Client: A glutamate on a helix of my target, an ABM domain-containing protein from bacteria, sits against arginines of an antibody Fv. I want to understand that site and its surroundings.

The target sequence is: MSVCRITTLTMKSKKGADDMVQNYVSTAASKFPEAEQLLQIRADDTTVIAISLYEDYAAMERADAQRNQSIDTNNDIESVDKKVGTVELNHS

The starting Fv is: VH: QVQLQQSGPRLVRPSQTLSLTCAISGDSITAGLYSWSWIRQSPSRGLEWLGRTIVGYFRYNDYAVSVKSRITVNPDTSRNQFTLQLNSVTPEDTALYYCARRDDLSVSFVFDYWGQGTLVTVSS VL: QSALTQPASVSGSPGQSITISCTGTSSDIGDYDQVTWYQQHPDKAPKVLLYNVSKRPSGVSSRFSGSKSGNTASLTISGLQAEDQADYHCSSYAAAPNVVFGGGTKLTVL

Modelled complex:
Amino acid sequence: MSVCRITTLTMKSKKGADDMVQNYVSTAASKFPEAEQLLQIRADDTTVIAISLYEDYAAMERADAQRNQSIDTNNDIESVDKKVGTVELNHS
Amino acid sequence: QVQLQQSGPRLVRPSQTLSLTCAISGDSITAGLYSWSWIRQSPSRGLEWLGRTIVGYFRYNDYAVSVKSRITVNPDTSRNQFTLQLNSVTPEDTALYYCARRDDLSVSFVFDYWGQGTLVTVSS
Amino acid sequence: QSALTQPASVSGSPGQSITISCTGTSSDIGDYDQVTWYQQHPDKAPKVLLYNVSKRPSGVSSRFSGSKSGNTASLTISGLQAEDQADYHCSSYAAAPNVVFGGGTKLTVL
């Protein structure tokens, strides 16, 4: 059963958001090899949303190890919201 | 305040099934996104994670390889509890058994609430 | 999967600093910051002291600190007090869904 992780980051500044997005775009595919899809969304100057799909819950949890480390060490993050859900429709 | 209260027999004979119950108060077993685990402790092996159930919107069970062939963890949402069943026990299963919760939406990956522990002896 | 290695026991006098090590591999400690430390007093369940190597939950004294170097995580207790006498356990969740624990360390306060 495919699992979706949604992380909404509110950054302290536009520069913090710019840097986060640039780093994610350049590194995410190699850091999260179990992800079936990775989306990085810039919602506004200070809001970044990461959406990722995994084959199962444990695969998502293994990717969380890398993602949570990055969040914990980033002083430019104002707040983090994490949602996890089942993928009811995946159309491409 | 979330509390986990354990119950079940403290003496089990070899080859029988060890059964323990963990009753939850102060929150619903289906609230949020939690992993509900059984962990045991012995002097020779220390703390050992046995398995978990994830309940509510998601429904997953995961078991440690060492016990996977003998273990079942079952939620009972109507009674707000979950159980451990460990089949075909031997004296090596003698341990202090805990139930514990982990908040899977947290970035911490910690067991934040634990039951009081149940010392189970497997002996003839 | 392999257990994490901790010293079986450590001791110290009141006021001293002591360090408890937790050694694993690159796949459970070295490459990941998912290390948790638990304190366990006699006849009590474990209680979280530190998570993600060095983070303290609310209510945990700043005398408890954590660090990691290579494949070894360390718990340091400064200003040792009699009530610090307990068992200390490390764990890693890098191998989800499995949780890997250390063998535990008994701290004696002399």

Consultant: That is Glu61, which forms salt bridges with H:Arg52 and H:Arg102. H: and L: mark the heavy and light chains, each numbered sequentially, and residues without a prefix are the target's. The structures, and whether binding rises or falls at each step, are computed predictions that no measurement has confirmed. Each variant is compared with the parent sequence, meaning the best design up to that point.

Client: What does phenylalanine in place of H:Leu105 do?

Consultant: Predicted affinity is lower. The leucine, in CDR-H3, rests against Lys82 on a target strand. The variant cannot be placed reliably, so I can only infer that a rigid ring fits there less well.

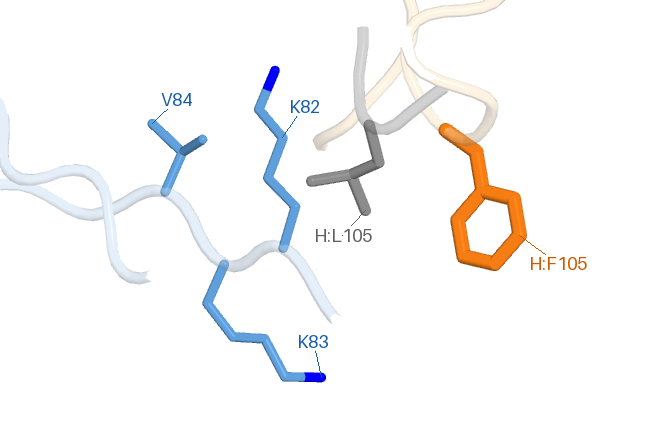
Phenylalanine (orange) in place of H:Leu105 (gray), overlaid on the parent's pose, with target Lys82, Lys83 and Val84 in blue. In every panel, a dashed line is a polar contact in that particular model; a bond that most other predictions lack is treated as absent in the text.

Client: And arginine in place of H:Leu33?

Consultant: That variant is less likely to bind, by the model. This CDR-H1 leucine lies against Tyr57 and Val84. No dependable structure emerges for arginine, but a charge is plausibly unwelcome on so nonpolar a patch.

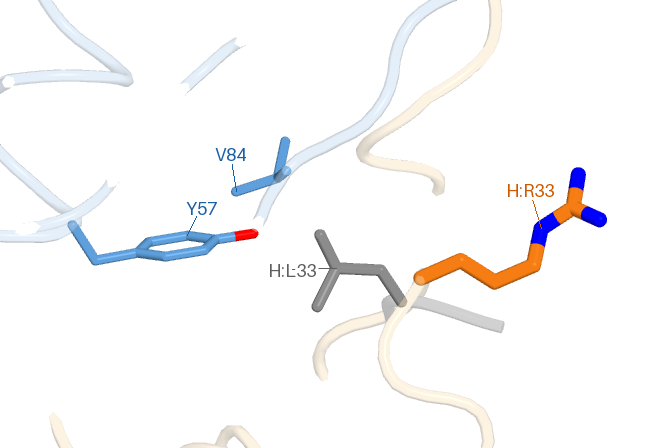
Arginine in place of H:Leu33, overlaid on the parent's pose beside Tyr57 and Val84.

Client: How about glutamine in place of H:Phe58, in CDR-H2?

Consultant: Predicted affinity is about the same, so the parent sequence stays. The ring covers Val3, Tyr57 and the strand from Val84 to Thr86. Glutamine instead touches Met1 and Thr86 and hydrogen-bonds to Glu88. The antibody shifts, gaining light-chain contacts with Arg62 and Gln66 while losing its hold on Lys82 and a hydrogen bond to Thr86. The gains and losses may cancel.

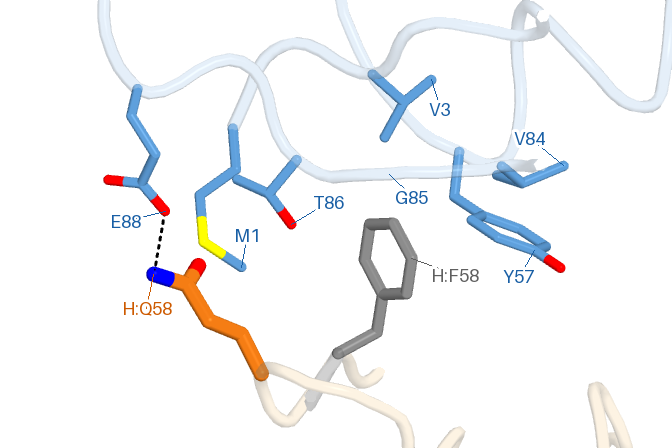
Glutamine in place of H:Phe58, with Met1, Val3, Tyr57, Thr86 and Glu88.

Client: What happens with tyrosine in place of H:Arg102?

Consultant: The model rates binding as less likely. This CDR-H3 arginine pairs with Glu61, and neutral tyrosine cannot form a salt bridge. That is the probable cost, though the variant's position on the target is uncertain.

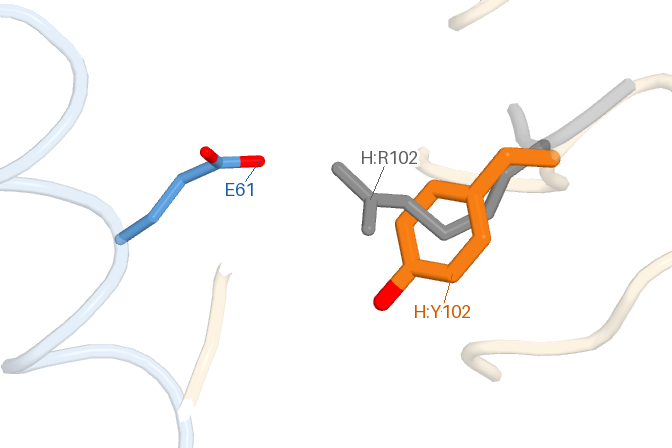
Tyrosine in place of H:Arg102, shown with Glu61.

Client: Suppose we have aspartate in place of H:Leu33 and histidine in place of H:Val107.

Consultant: Together they lower predicted affinity. The leucine meets Tyr57 and Val84, and the CDR-H3 valine meets Asn68. Both give way to more polar side chains, with no trustworthy picture of the new contacts, and neither substitution can be blamed alone.

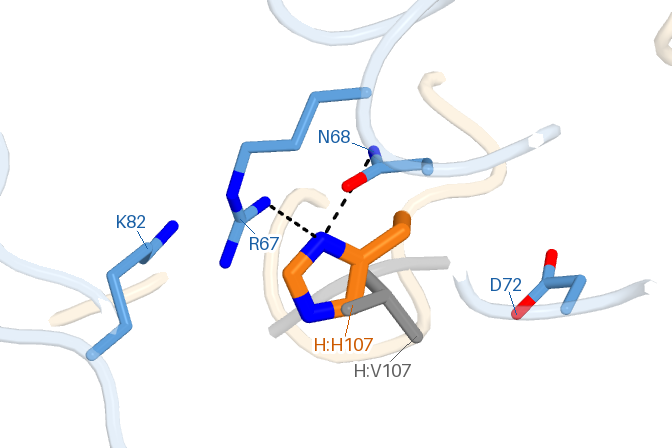
Histidine in place of H:Val107, with Arg67, Asn68, Asp72 and Lys82.

Client: What about tyrosine in place of H:Phe58?

Consultant: It is less likely to bind, by the model, and its bound arrangement is unresolved. Only a hydroxyl is added to the ring lying across Val3, Tyr57 and the strand. Since polar glutamine is tolerated, the trouble may be the extra length on a rigid ring.

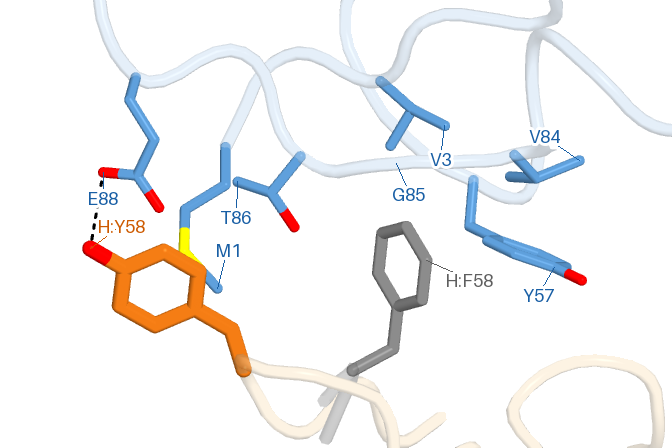
Tyrosine in place of H:Phe58, with Val3, Tyr57, Val84, Gly85 and Thr86.

Client: And alanine in place of H:Tyr57, with glycine in place of L:Asp33?

Consultant: Predicted affinity drops. H:Tyr57 in CDR-H2 touches and hydrogen-bonds to Thr86, and L:Asp33 in CDR-L1 does the same with Gln69. Both side-chain bonds become impossible, which may explain the drop, but the complex is not modelled with confidence and the effects cannot be separated.

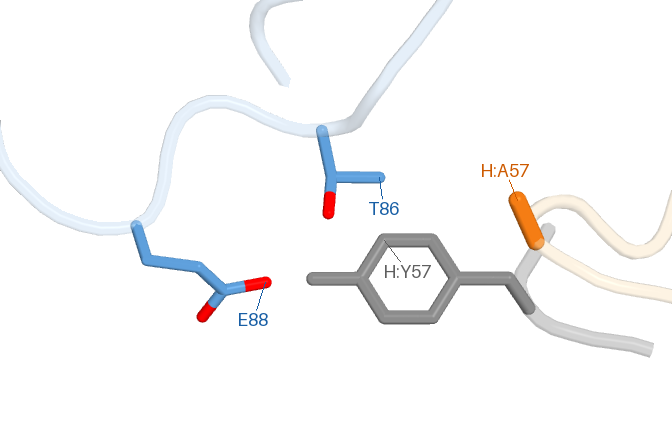
Alanine in place of H:Tyr57, with Thr86 and Glu88.

Client: What comes of threonine in place of H:Tyr60 plus aspartate in place of H:Phe109?

Consultant: Predicted affinity is essentially unchanged, and neither is kept. In CDR-H2, threonine gives up the tyrosine's contact with Tyr57. In CDR-H3, a ring against Asp64 becomes a like charge beside it, and H:Leu105 leaves Lys82. These changes look unfavorable, so the contacts do not explain the tie.

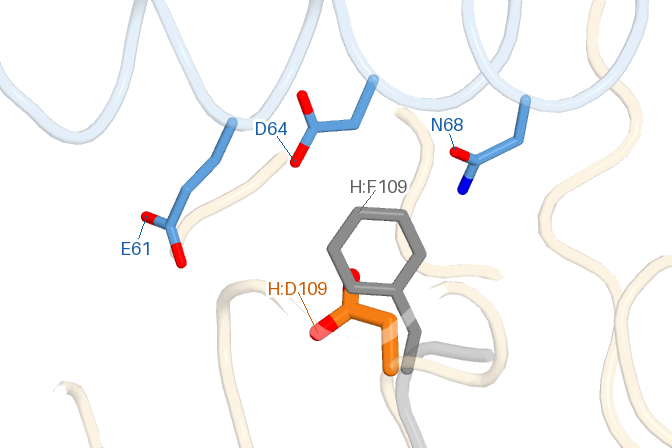
Aspartate in place of H:Phe109, with Glu61, Asp64 and Asn68.

Client: And alanine in place of H:Tyr60, alone?

Consultant: Predicted affinity is higher, and this becomes the parent sequence. Alanine does not keep the packing against Tyr57, and H:Tyr57 loses its hydrogen bond to Thr86. A smaller residue might let the loop settle differently, but the contacts show no reason for a gain.

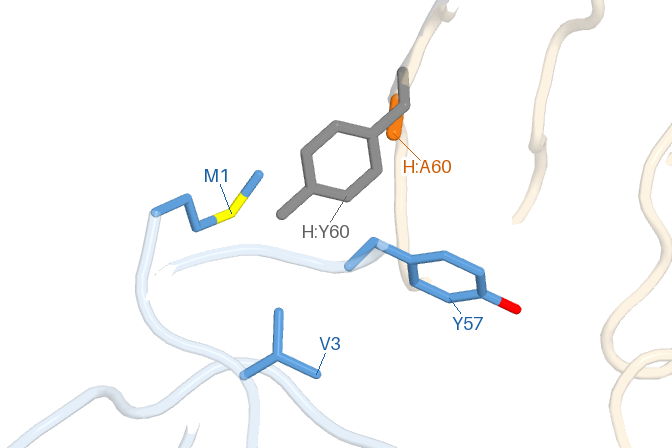
Alanine in place of H:Tyr60, with Met1, Val3 and Tyr57.

Client: On that parent, how do glutamine in place of H:Ile54 and arginine in place of L:Tyr32 fare?

Consultant: The pair is far less likely to bind, by the model. The CDR-H2 isoleucine sits against Tyr57, and the CDR-L1 tyrosine against Gln66. No convincing pose remains. Disturbing the packing of both chains at once may be responsible, though each substitution's share is unknown.

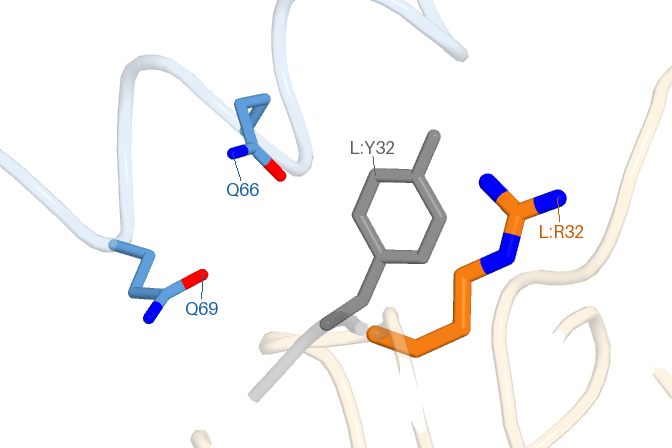
Arginine in place of L:Tyr32, overlaid on the parent's pose near Gln66 and Gln69.

Client: What does methionine in place of H:Phe58 give?

Consultant: No appreciable change in predicted affinity, so phenylalanine stays. Methionine covers the same Val3, Tyr57, Gly85 and Thr86, and also reaches Val84. A flexible nonpolar chain can apparently stand in for the ring.

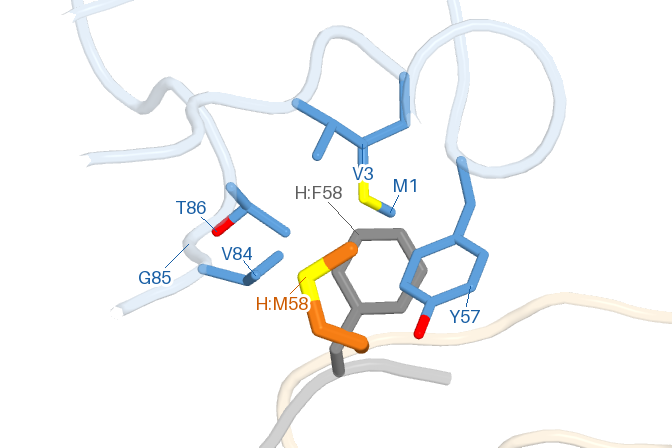
Methionine in place of H:Phe58, with Val3, Tyr57, Val84, Gly85 and Thr86.

Client: How about isoleucine in place of H:Val107, with phenylalanine in place of L:Tyr93?

Consultant: This step raises predicted affinity, and both substitutions enter the parent sequence. Isoleucine keeps the contact with Asn68 and extends to Asp72. In CDR-L3, phenylalanine gives up the hydrogen bond to Glu61 but lies against Glu61, Arg62 and Ala65. Broader packing along the helix may be the benefit, though this step cannot say which substitution supplies it.

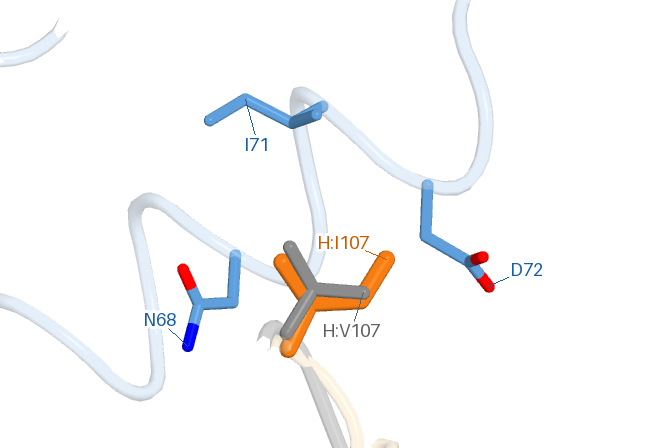
Isoleucine in place of H:Val107, with Asn68, Ile71 and Asp72.

Client: And arginine in place of L:Asn98?

Consultant: Binding is less likely, by the model. This CDR-L3 asparagine only grazes Glu61, and arginine finds no lasting contact with the target. It may add bulk and charge without a salt bridge to pay for them.

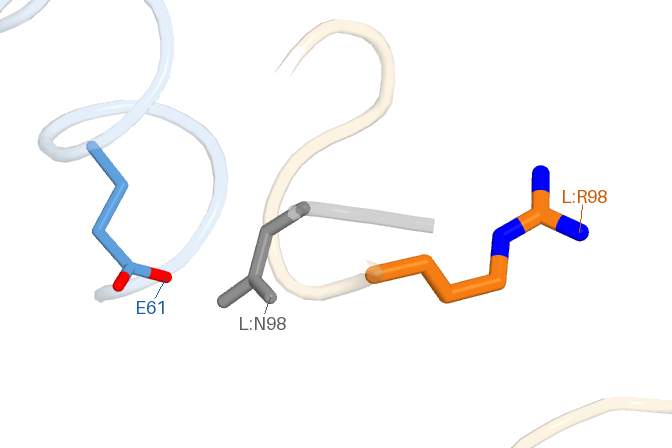
Arginine in place of L:Asn98, shown with Glu61.

Client: What about leucine in place of L:Gln34?

Consultant: Predicted affinity falls. The CDR-L1 glutamine touches Ala65 and hydrogen-bonds to its backbone. Leucine still touches it but cannot make that bond, a loss for which it seems to offer nothing in return.

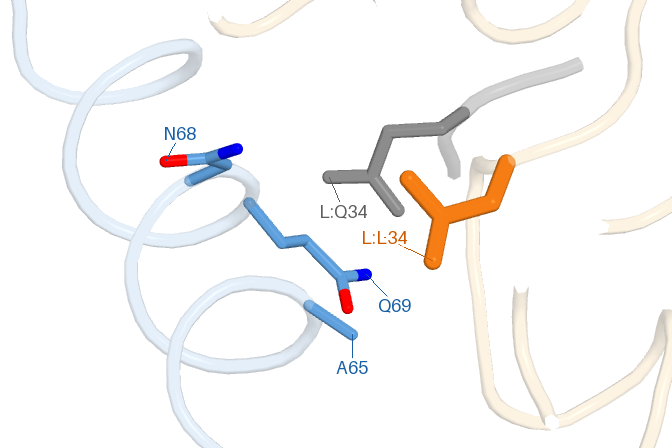
Leucine in place of L:Gln34, with Ala65, Asn68 and Gln69.

Client: What does tyrosine in place of H:Ser108 do?

Consultant: The variant is more likely to bind, by the model, and becomes the parent sequence. The CDR-H3 serine has no consistent target contact, whereas tyrosine lies against Asp72 and hydrogen-bonds to it. That reach seems to outweigh the costs: L:Gln34 loses its bond to Ala65, and framework H:Asp62 comes near the like-charged Glu61. The bond from L:Asp33 to Gln69 also becomes a backbone one.

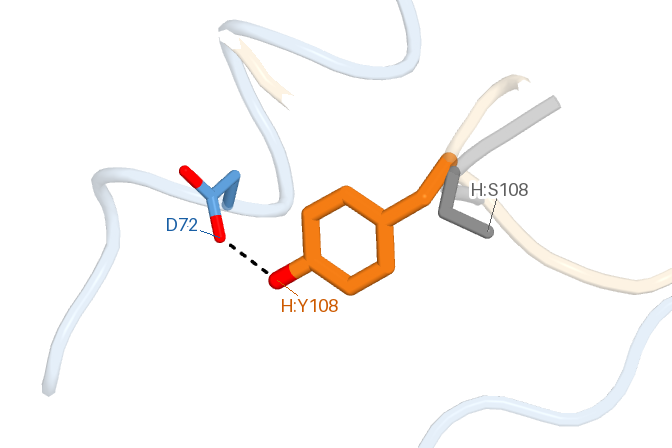
Tyrosine in place of H:Ser108, shown with Asp72.

Client: Then glutamine in place of H:Tyr108, with tyrosine in place of L:Phe93?

Consultant: Predicted affinity is lower. Glutamine leaves Asp72 to hydrogen-bond with Asp64, Asn68 and Lys82, while H:Ile107 loses Asn68. The light-chain ring moves from Glu61 to Ala65, and L:Gln34 regains its bond. Either substitution could be responsible, but new hydrogen bonds need not help, since polar groups give up water to form them.

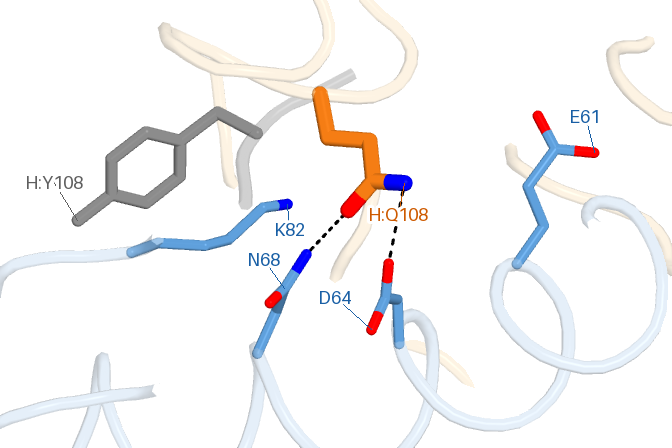
Glutamine in place of H:Tyr108, with the parent overlaid on the new pose beside Glu61, Asp64, Asn68 and Lys82.

Client: And valine in place of H:Ile107, by itself?

Consultant: The model makes it less likely to bind. Valine holds Asn68 but falls short of Ile71 and Asp72, and neighboring H:Tyr108 loses Asp72 too. Contacts gained elsewhere with Tyr57, Arg62 and Gln69 do not appear to compensate. This isolates isoleucine's contribution in this parent, perhaps through both its own packing and support of the tyrosine.

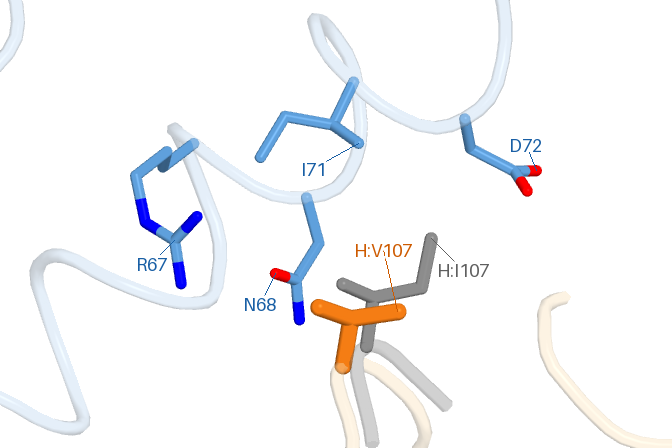
Valine in place of H:Ile107, with Arg67, Asn68, Ile71 and Asp72.

Client: What about tyrosine in place of H:Ala60, with alanine in place of L:Pro97?

Consultant: Predicted affinity is higher, and both are kept. Tyrosine again rests on Tyr57, which alanine only brushes. In CDR-L3, proline's contact with Ala58 gives way to a faint one with Glu61. L:Tyr32 gains Gln69, while H:Leu33 loses Tyr57 and L:Ala96 loses Glu61. Because the model prefers H:Ala60 in an earlier parent, the gain may come from the proline substitution or from the changed surroundings; neither is isolated.

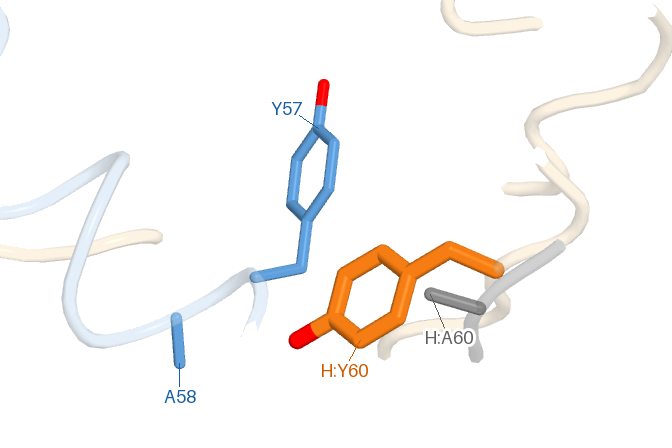
Tyrosine in place of H:Ala60, with Tyr57 and Ala58.

Client: Which design ranks highest overall?

Consultant: That one, with far higher predicted affinity than the start and a confidently modelled interface. It differs from the start by carrying H:Ile107, H:Tyr108, L:Phe93 and L:Ala97.

Its sequence is: VH: QVQLQQSGPRLVRPSQTLSLTCAISGDSITAGLYSWSWIRQSPSRGLEWLGRTIVGYFRYNDYAVSVKSRITVNPDTSRNQFTLQLNSVTPEDTALYYCARRDDLSIYFVFDYWGQGTLVTVSS VL: QSALTQPASVSGSPGQSITISCTGTSSDIGDYDQVTWYQQHPDKAPKVLLYNVSKRPSGVSSRFSGSKSGNTASLTISGLQAEDQADYHCSSFAAAANVVFGGGTKLTVL

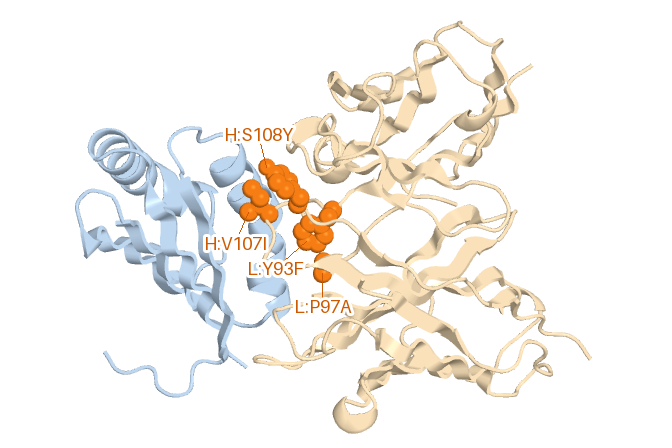
The whole final complex, with the target pale blue, the antibody pale orange and the side chains that differ from the start as orange spheres.

Client: So what does this target want from a binder?

Consultant: The predictions favor positive charge placed to pair with Glu61, as H:Arg52 and H:Arg102 are. Further along the helical face, they favor side chains with reach: H:Ile107 across Asn68, Ile71 and Asp72, and H:Tyr108 bonding to Asp72, which L:Asn52 and L:Lys55 also engage. Around Tyr57 and the strand residues, they favor nonpolar packing from H:Leu33, H:Ile54, H:Leu105 and H:Phe58, although that last position tolerates methionine or glutamine. L:Phe93 and L:Ala97 are supported only in combination, and the evidence on H:Tyr60 is mixed.

They weigh against a charge replacing H:Leu33, phenylalanine replacing H:Leu105, tyrosine replacing H:Phe58 or H:Arg102, leucine replacing L:Gln34, and an unpaired arginine replacing L:Asn98.